The target was a Bacteroidota protein containing an antitoxin Xre/MbcA/ParS-like toxin-binding domain, and the binder was a nanobody.

Target sequence: MAIRRKASVVSPRLAARKVTAKVSHPASVSIIYSGMEQSENQMTPFEKMEKLHQGISKAHLERLKVRTELDYDKLSHVLSVTRSTLIKKKGEQKYSFAVGERILDLADIYSYGYKVFEDEVKFRDWMFKPNHALGGKAPYDILDNQFGRQEVRNLIGRIEYGVYS

Starting nanobody: QVQLQESGGGLVQAGGSLRLSCAASGSTFSIIEMGWYRQAPGKQRELLASILEADTTMYADSVKDRFTISRDNAKNTVYLQINSLKPEDTAVYYCNSLVFDGRRRALRYWGQGTQVTVSS

Predicted complex (target, then binder):
Amino acid sequence: MAIRRKASVVSPRLAARKVTAKVSHPASVSIIYSGMEQSENQMTPFEKMEKLHQGISKAHLERLKVRTELDYDKLSHVLSVTRSTLIKKKGEQKYSFAVGERILDLADIYSYGYKVFEDEVKFRDWMFKPNHALGGKAPYDILDNQFGRQEVRNLIGRIEYGVYS
Amino acid sequence: QVQLQESGGGLVQAGGSLRLSCAASGSTFSIIEMGWYRQAPGKQRELLASILEADTTMYADSVKDRFTISRDNAKNTVYLQINSLKPEDTAVYYCNSLVFDGRRRALRYWGQGTQVTVSS
């Protein structure tokens, strides 16, 4: 004697997704390291020190340039080096430790800003807008030294935690 | 949307060569970077080479002497010339592209991969 069971229809909600091209969100993508999904703002100080020891190359600067939309004039200003210094290197040729450190520091700031704003265009625009907390200067205007870079980080942090924009 | 289509994989004898191609197509994008990765069974995907605008290249140390990346901007196509192949180069090879879309967002796309098998 068979006990009758009602067959349950398989839920139509379980649809297999096609595996095609993957899309990574900008906030989860490294600014200057190809293929690295850990962004610079997610690196520990020791991980950053290791990257600096390996050296920061022209290729890393080129990624920074493209990902930030800063031209060589703006990068020259922010990194406190001449345009010639930035342009002269090729490919995997390394910048000085000091220039490399500033490149990585700028990448860290942009990776953090991209994470917090969740909109690269909005963050890039914010970097150039006069800011009341900076006495009317834009965040970009103060990026040429470590104290200004830290103040920009502080502003981004205040936005993240809802203090002000 | 951006689509990446790899080709050029296959079976090859150790010491041989292959040329992999990856064509990017789609609407409303500009390419920031294209690159090649590989993944062997049971291993993590590893970056092999990438090429930026103005043909700036980067290579993994393990392949620097044997692999060459190049690009044809008119065709939005990147190539990977892989020489002196060894059995340990057997893997699925993936193309990757970082692009700006029409809203100037940086987005990363992957191809489906092409198998390279190196026999001893």

Residues were numbered sequentially along each chain, without an antibody numbering scheme. The starting site covered a helical stretch of the target from Ala59 to Glu69, with loops around its Lys22, Ser34 and Glu92 and an edge at its Arg124. All structures were computed, and every statement about binding came from a prediction of the interface, never from a measurement.

Each mutant was made from the parent, the best design at that point. Below, residues belong to the binder unless assigned to the target.

## Mutant 1: Phe100Tyr

Phe100, in CDR3, rested against target Val66 and Glu69. Set against the parent, Phe100Tyr was predicted to be a much stronger binder, and it became the new parent.

Tyr100 hydrogen-bonded to target Glu120 and Arg124. The pose shifted, and Arg104 traded its salt bridge with target Glu69 for one with target Asp119. The added hydroxyl probably let the ring anchor CDR3 on this charged patch.

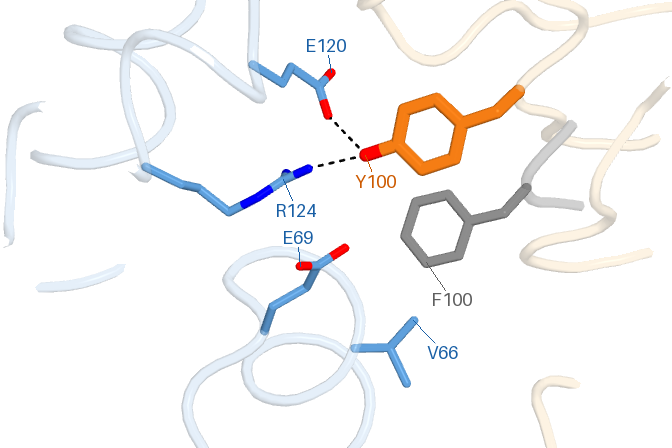
Phe100Tyr, with the old side chain in gray, the new one in orange, and target Val66, Glu69, Glu120 and Arg124 in blue. Each close-up shows one of several predicted models, with close polar atoms joined by dashes; the description keeps to bonds found in a majority of the models.

## Mutant 2: Val99Ala

Val99, in CDR3, had no lasting contact with the target. Predicted engagement intensified with Val99Ala, and the mutation was carried forward.

Ala99 made no steady contact either, but the pose moved and neighboring Leu98 reached target Arg67. The benefit was presumably indirect, with the smaller residue letting the loop settle differently.

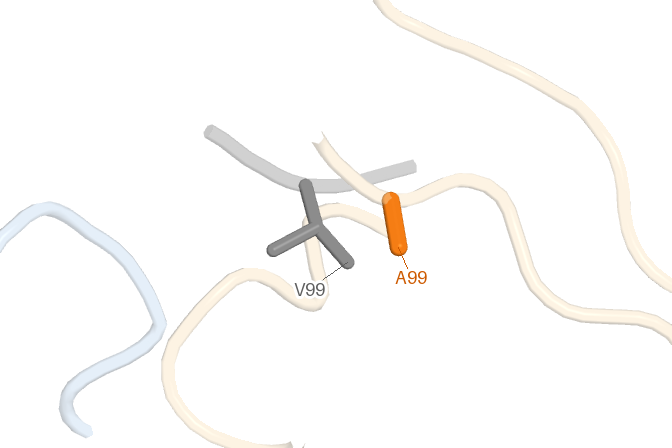
Val99Ala, with no target residue near enough to be drawn.

## Mutant 3: Ser30Thr + Arg104Lys

Ser30, in CDR1, had no steady target contact. Arg104, in CDR3, lay against target Asp119 and Val121, with a salt bridge to the former and a backbone hydrogen bond to target Glu120. The computed call on the pair was unfavorable, and the parent stayed.

Lys104 kept the backbone bond but lost the salt bridge and target Val121, while Thr30 stayed unengaged. Arginine's broad guanidinium group may have suited this spot better, although neither mutation was tested alone.

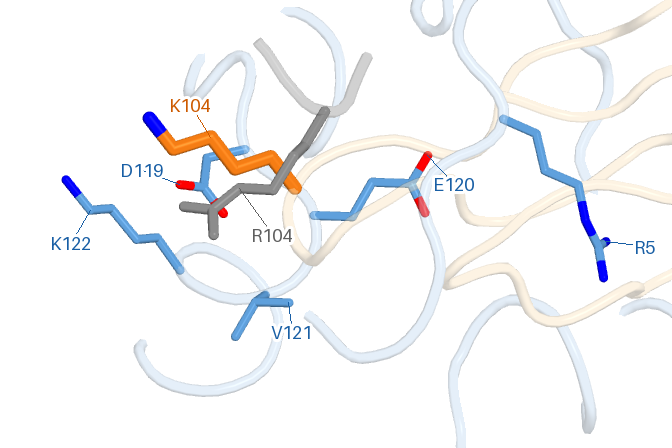
Arg104Lys beside target Asp119, Glu120 and Val121.

## Mutant 4: Leu98Glu

Leu98, in CDR3, packed against target Val29 and Arg67. The predicted verdict on Leu98Glu was a large loss.

Glu98 formed salt bridges with target Arg63 and Arg67, but the pose shifted, and Leu47, Met58 and Arg105 lost contacts. The new ion pairs may not have repaid the cost of desolvating a carboxylate and giving up leucine's fit.

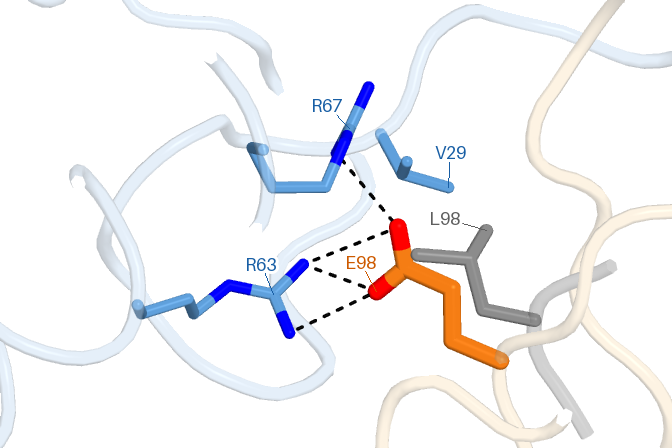
Leu98Glu with target Val29, Arg63 and Arg67.

## Mutant 5: Phe29Leu + Arg104Tyr

Phe29, in CDR1, had no regular target partner, while Arg104 held target Asp119, Glu120 and Val121. For the double mutant, modelled association was disfavored relative to the parent.

Leu29 gained no contact. Tyr104, like lysine before it, kept the backbone bond but lost the salt bridge and target Val121. This again suggested a preference for arginine, though Phe29Leu may have contributed.

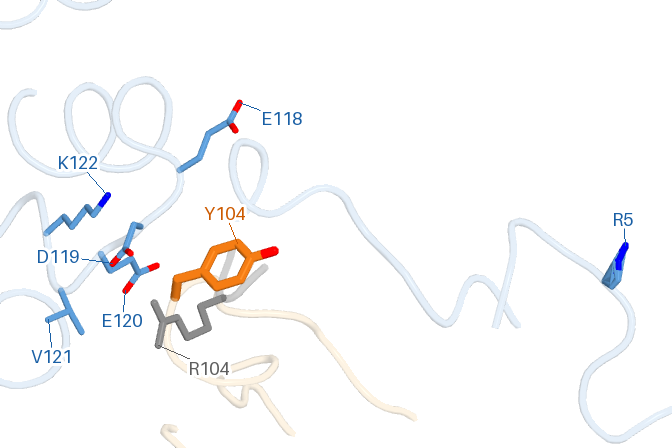
Arg104Tyr near target Asp119, Glu120 and Val121.

## Mutant 6: Ile32Asp

Ile32, in CDR1, only grazed target Val66 and Arg67. After Ile32Asp, the binder showed a large loss in predicted affinity.

No reliable pose emerged. A carboxylate was probably a poor neighbor for the target's nonpolar Val66, even with an arginine nearby.

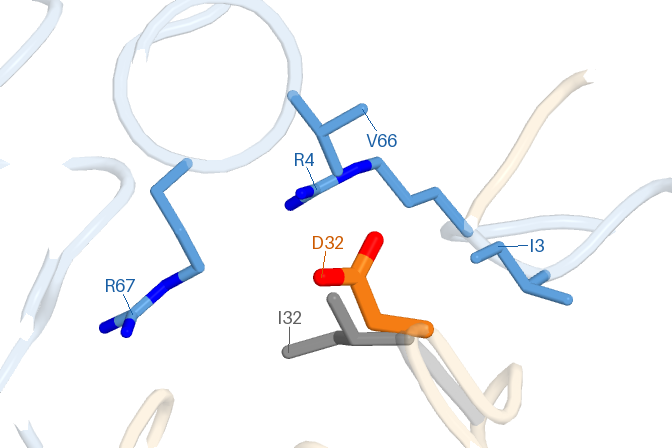
Ile32Asp laid onto the parent's pose, near target Val66 and Arg67.

## Mutant 7: Gly26Arg + Leu98Met

Gly26, in CDR1, had no steady target contact, and Leu98 lay on target Val29 and Arg67. The mutant was predicted to be a much weaker binder than the parent.

Met98 touched the same residues and Arg26 found no partner, so the contacts did not explain the drop. Losing either glycine's backbone freedom or leucine's branched shape could have mattered.

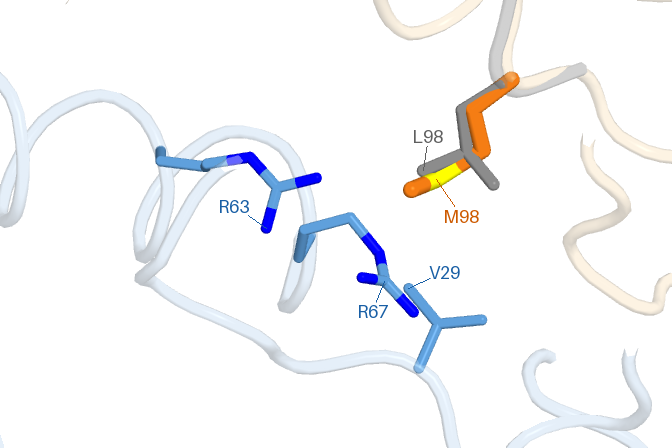
Leu98Met with target Val29, Arg63 and Arg67, the parent laid onto the new pose.

## Mutant 8: Ala106Phe

Ala106, in CDR3, hydrogen-bonded through its backbone to target Glu120. Predicted engagement waned sharply with Ala106Phe.

Phe106 lost that bond and lay on target Val66 and Arg67. The pose shifted, and Arg104 returned to target Glu69, its partner in the starting design. The bulky ring seemed to undo the CDR3 arrangement gained with Tyr100.

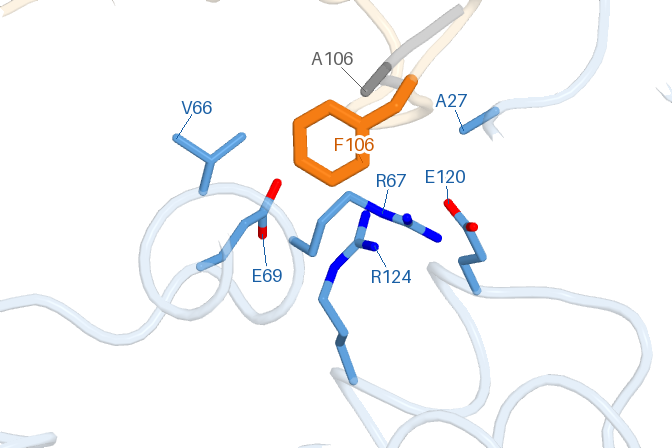
Ala106Phe near target Val66, Arg67 and Glu120, the parent laid onto the new pose.

## Mutant 9: Phe29Ile

Phe29 had no persistent contact with the target. The computed call on Phe29Ile was neutral, and the parent was retained.

The pose moved, but Ile29 gained no steady partner. This position apparently tolerated another hydrophobic side chain, which hinted that Arg104Tyr was the costlier half of mutant 5.

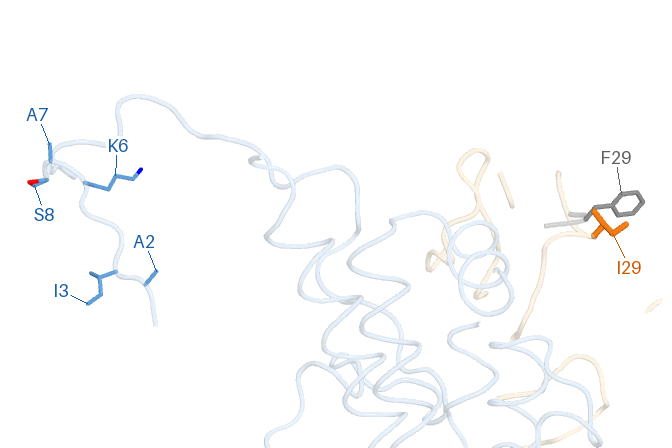
Phe29Ile near target Ala2, Ile3, Lys6, Ala7 and Ser8.

## Mutant 10: Ile32Ser

Ile32 lightly touched target Val66 and Arg67. The predicted verdict on Ile32Ser was a large loss.

Ser32 brushed only target Val66. In the shifted pose, Arg103 paired with target Glu69, but Leu98 left target Arg67 and Thr56 left target Glu62. A small polar residue probably could not replace isoleucine's nonpolar bulk.

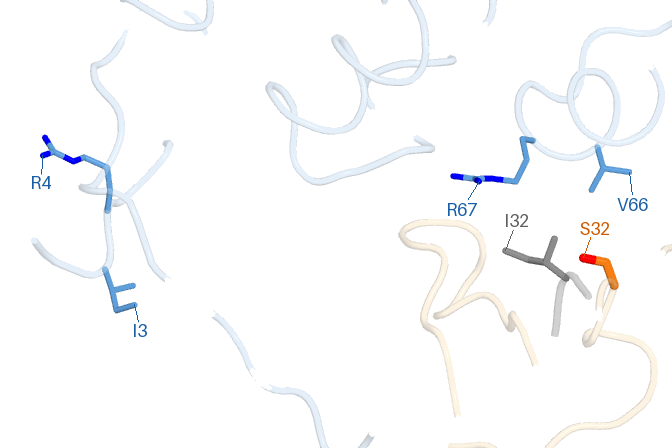
Ile32Ser beside target Val66 and Arg67.

## Mutant 11: Ile32Gln

The parent's Ile32 sat at the fringe of target Val66 and Arg67. With Ile32Gln, modelled association was strongly disfavored.

Gln32 made the same faint contacts, so these offered little explanation. Taken with aspartate and serine, the result suggested that the position needed hydrophobic character as well as size.

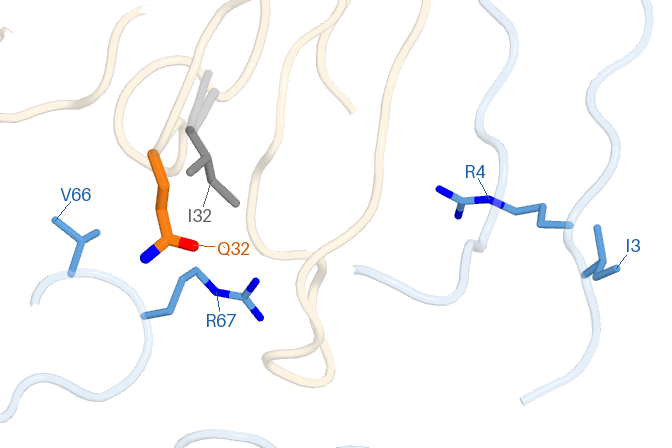
Ile32Gln beside target Val66 and Arg67.

## Mutant 12: Leu98Tyr + Ala106Gly

Leu98 packed against target Val29 and Arg67, and the backbone of Ala106 bonded to target Glu120. After both mutations, the binder showed a steep fall in expected affinity.

The complex could not be modelled with confidence. Tyrosine may have crowded the interface, or glycine may have loosened CDR3; the two effects could not be separated.

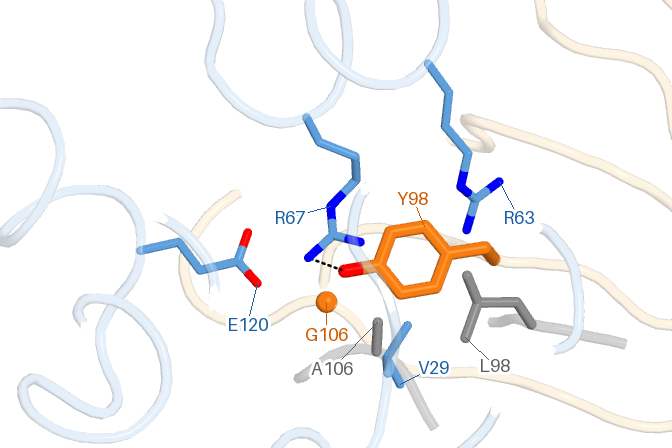
Leu98Tyr + Ala106Gly with target Val29, Arg63, Arg67 and Glu120.

## Mutant 13: Glu33Trp

Glu33, in CDR1, hydrogen-bonded to target Ser34 and formed a salt bridge with target Arg63. Glu33Trp was predicted to be a far weaker binder.

It yielded no dependable pose. The large indole probably fitted poorly where a carboxylate had linked a target loop and helix.

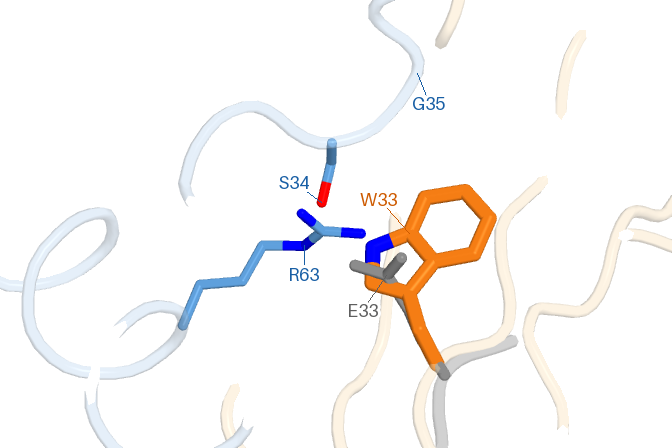
Glu33Trp laid onto the parent's pose, with target Ser34, Gly35 and Arg63.

## Mutant 14: Ile32Leu + Arg108Asn

Ile32 skimmed target Val66 and Arg67. Arg108, in CDR3, made a backbone hydrogen bond with target Ser24 but put its positive charge near target Arg63. Predicted engagement intensified, and this mutant became the parent.

In a shifted pose, Leu32 packed against target Val66, while Asn108 touched target Gly35 and hydrogen-bonded to target Glu37. Better nonpolar packing and relief of charge repulsion were both plausible causes, and neither was isolated.

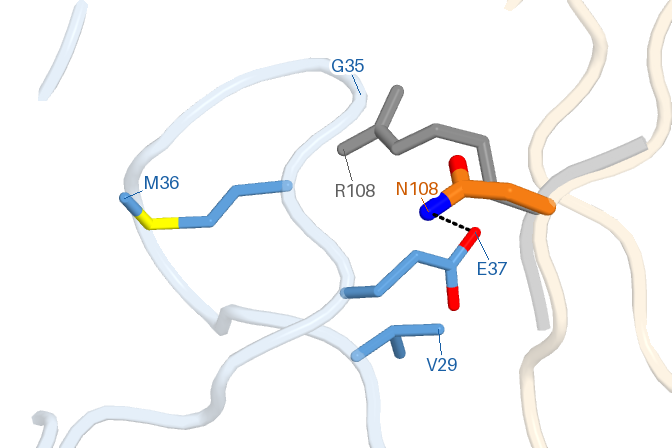
Arg108Asn near target Gly35 and Glu37, the previous parent laid onto the new pose.

## Mutant 15: Glu33Arg + Arg103Pro

Glu33 bridged target Ser34 and Arg63, while Arg103, in CDR3, had only glancing contact with target Glu118 and Asp119. The computed call was strongly unfavorable.

No trustworthy pose was found. Arg33 would have replaced attraction to target Arg63 with repulsion, consistent with a need for the acid that tryptophan also removed. Proline may additionally have distorted CDR3.

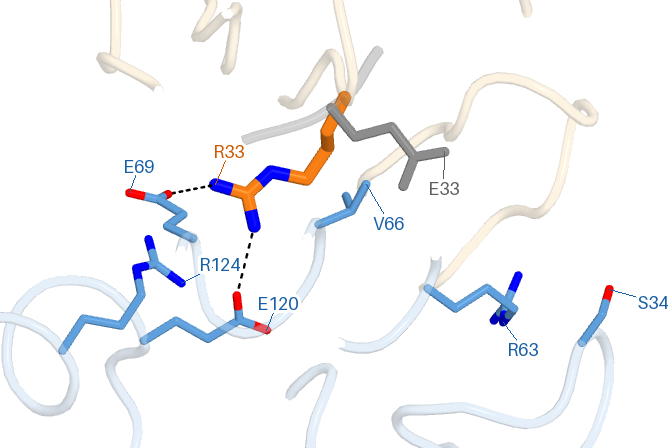
Glu33Arg with target Ser34, Arg63 and Val66.

## Mutant 16: Glu53Lys + Ala54Thr

In CDR2, Glu53 rested on target Val66, and Ala54 had no steady contact. The predicted verdict was a gain, and both mutations were carried forward.

Lys53 and Thr54 only brushed target Val66, which explained little. Elsewhere, framework Tyr37 and Leu47 gained packing on target Ser34. The charge reversal might have suited nearby target Glu62, but no salt bridge appeared and neither mutation could be credited alone.

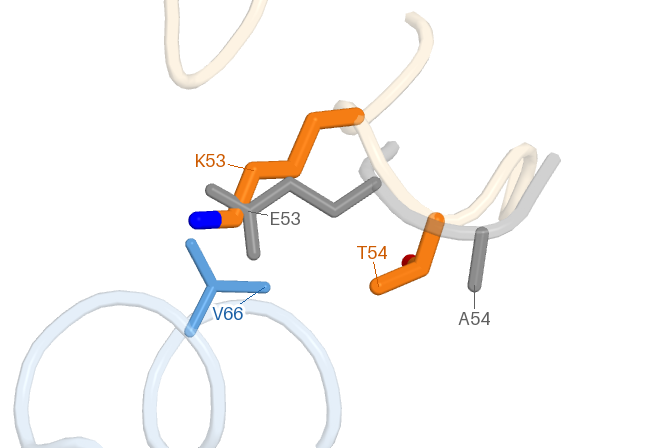
Glu53Lys + Ala54Thr beside target Val66.

## Mutant 17: Ser50Lys + Leu98Gln

Ser50, in CDR2, hydrogen-bonded to target Ser34, and Leu98 packed against target Arg67. For this mutant, modelled association was heavily disfavored relative to the parent.

Lys50 still bonded to target Ser34, but Tyr37 and Leu47 lost their packing there, and Gln98 touched target Val29 instead of Arg67. Lysine may have crowded the loop, though every mutant that replaced Leu98 had also fared poorly.

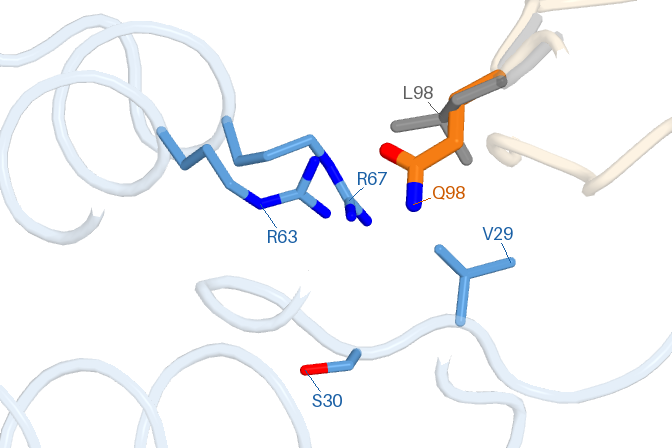
Leu98Gln with target Val29, Ser30, Arg63 and Arg67.

## Mutant 18: Leu32Val + Tyr109Phe

Leu32 packed against target Val66, and Tyr109, in CDR3, against target Val23. After the two mutations, the binder showed a loss in predicted affinity, and the parent stayed.

Val32 only grazed target Val66 and Arg67, and Phe109 had no steady contact. The pose shifted, and Arg103 lost a salt bridge with target Glu118. Valine's shorter reach or the missing hydroxyl could have been responsible.

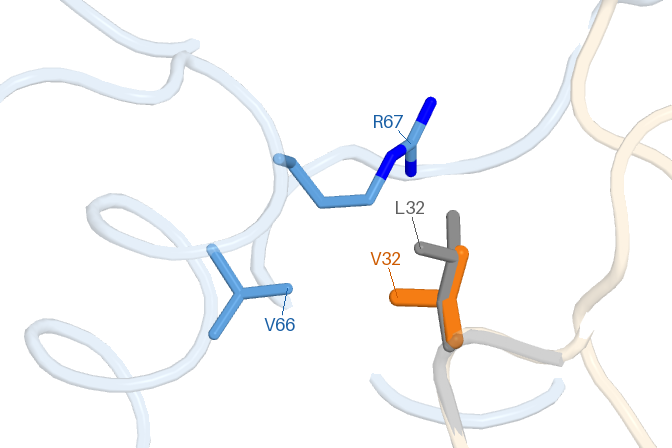
Leu32Val beside target Val66 and Arg67.

## The resulting design

The best design was mutant 16, carrying Ile32Leu + Glu53Lys + Ala54Thr + Val99Ala + Phe100Tyr + Arg108Asn. Its interface was modelled with confidence, and it was predicted to bind far better than the starting nanobody.

Final sequence: QVQLQESGGGLVQAGGSLRLSCAASGSTFSILEMGWYRQAPGKQRELLASILKTDTTMYADSVKDRFTISRDNAKNTVYLQINSLKPEDTAVYYCNSLAYDGRRRALNYWGQGTQVTVSS

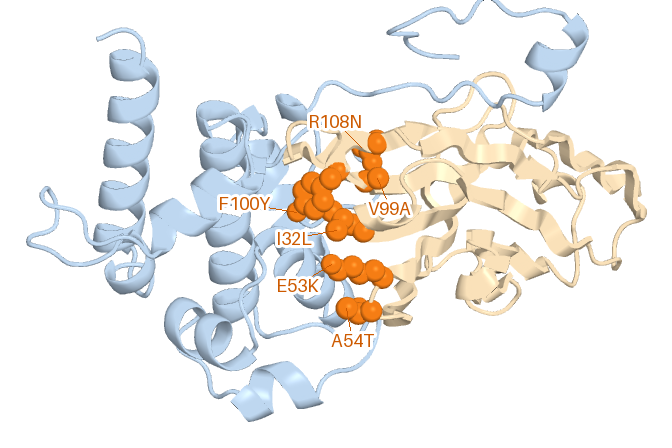
The final complex, with the target in pale blue, the binder in pale orange and the side chains changed from the start as orange spheres.

## What the predictions favored

The predictions favored a CDR3 anchored on target Glu118 to Arg124. That called for tyrosine at 100 to bond with target Glu120 and Arg124, probably arginine at 104 for target Asp119, and a small residue such as alanine at 106. Alanine also beat valine at 99, apparently indirectly.

Along the target's helix, they favored glutamate at 33 for target Arg63 and Ser34, leucine at 98 against target Arg67, and leucine or isoleucine at 32 beside target Val66. Tyr37, Leu47 and Ser50 held the target's Ser34 loop, and residues 107 to 110 ran along target Lys22 to Pro26. Asn108, Lys53 and Thr54 were favored only as parts of paired mutations.

The changes to avoid were polar residues at 32, loss of the acid at 33, bulk at 106 and replacement of Leu98, even by a residue that added salt bridges.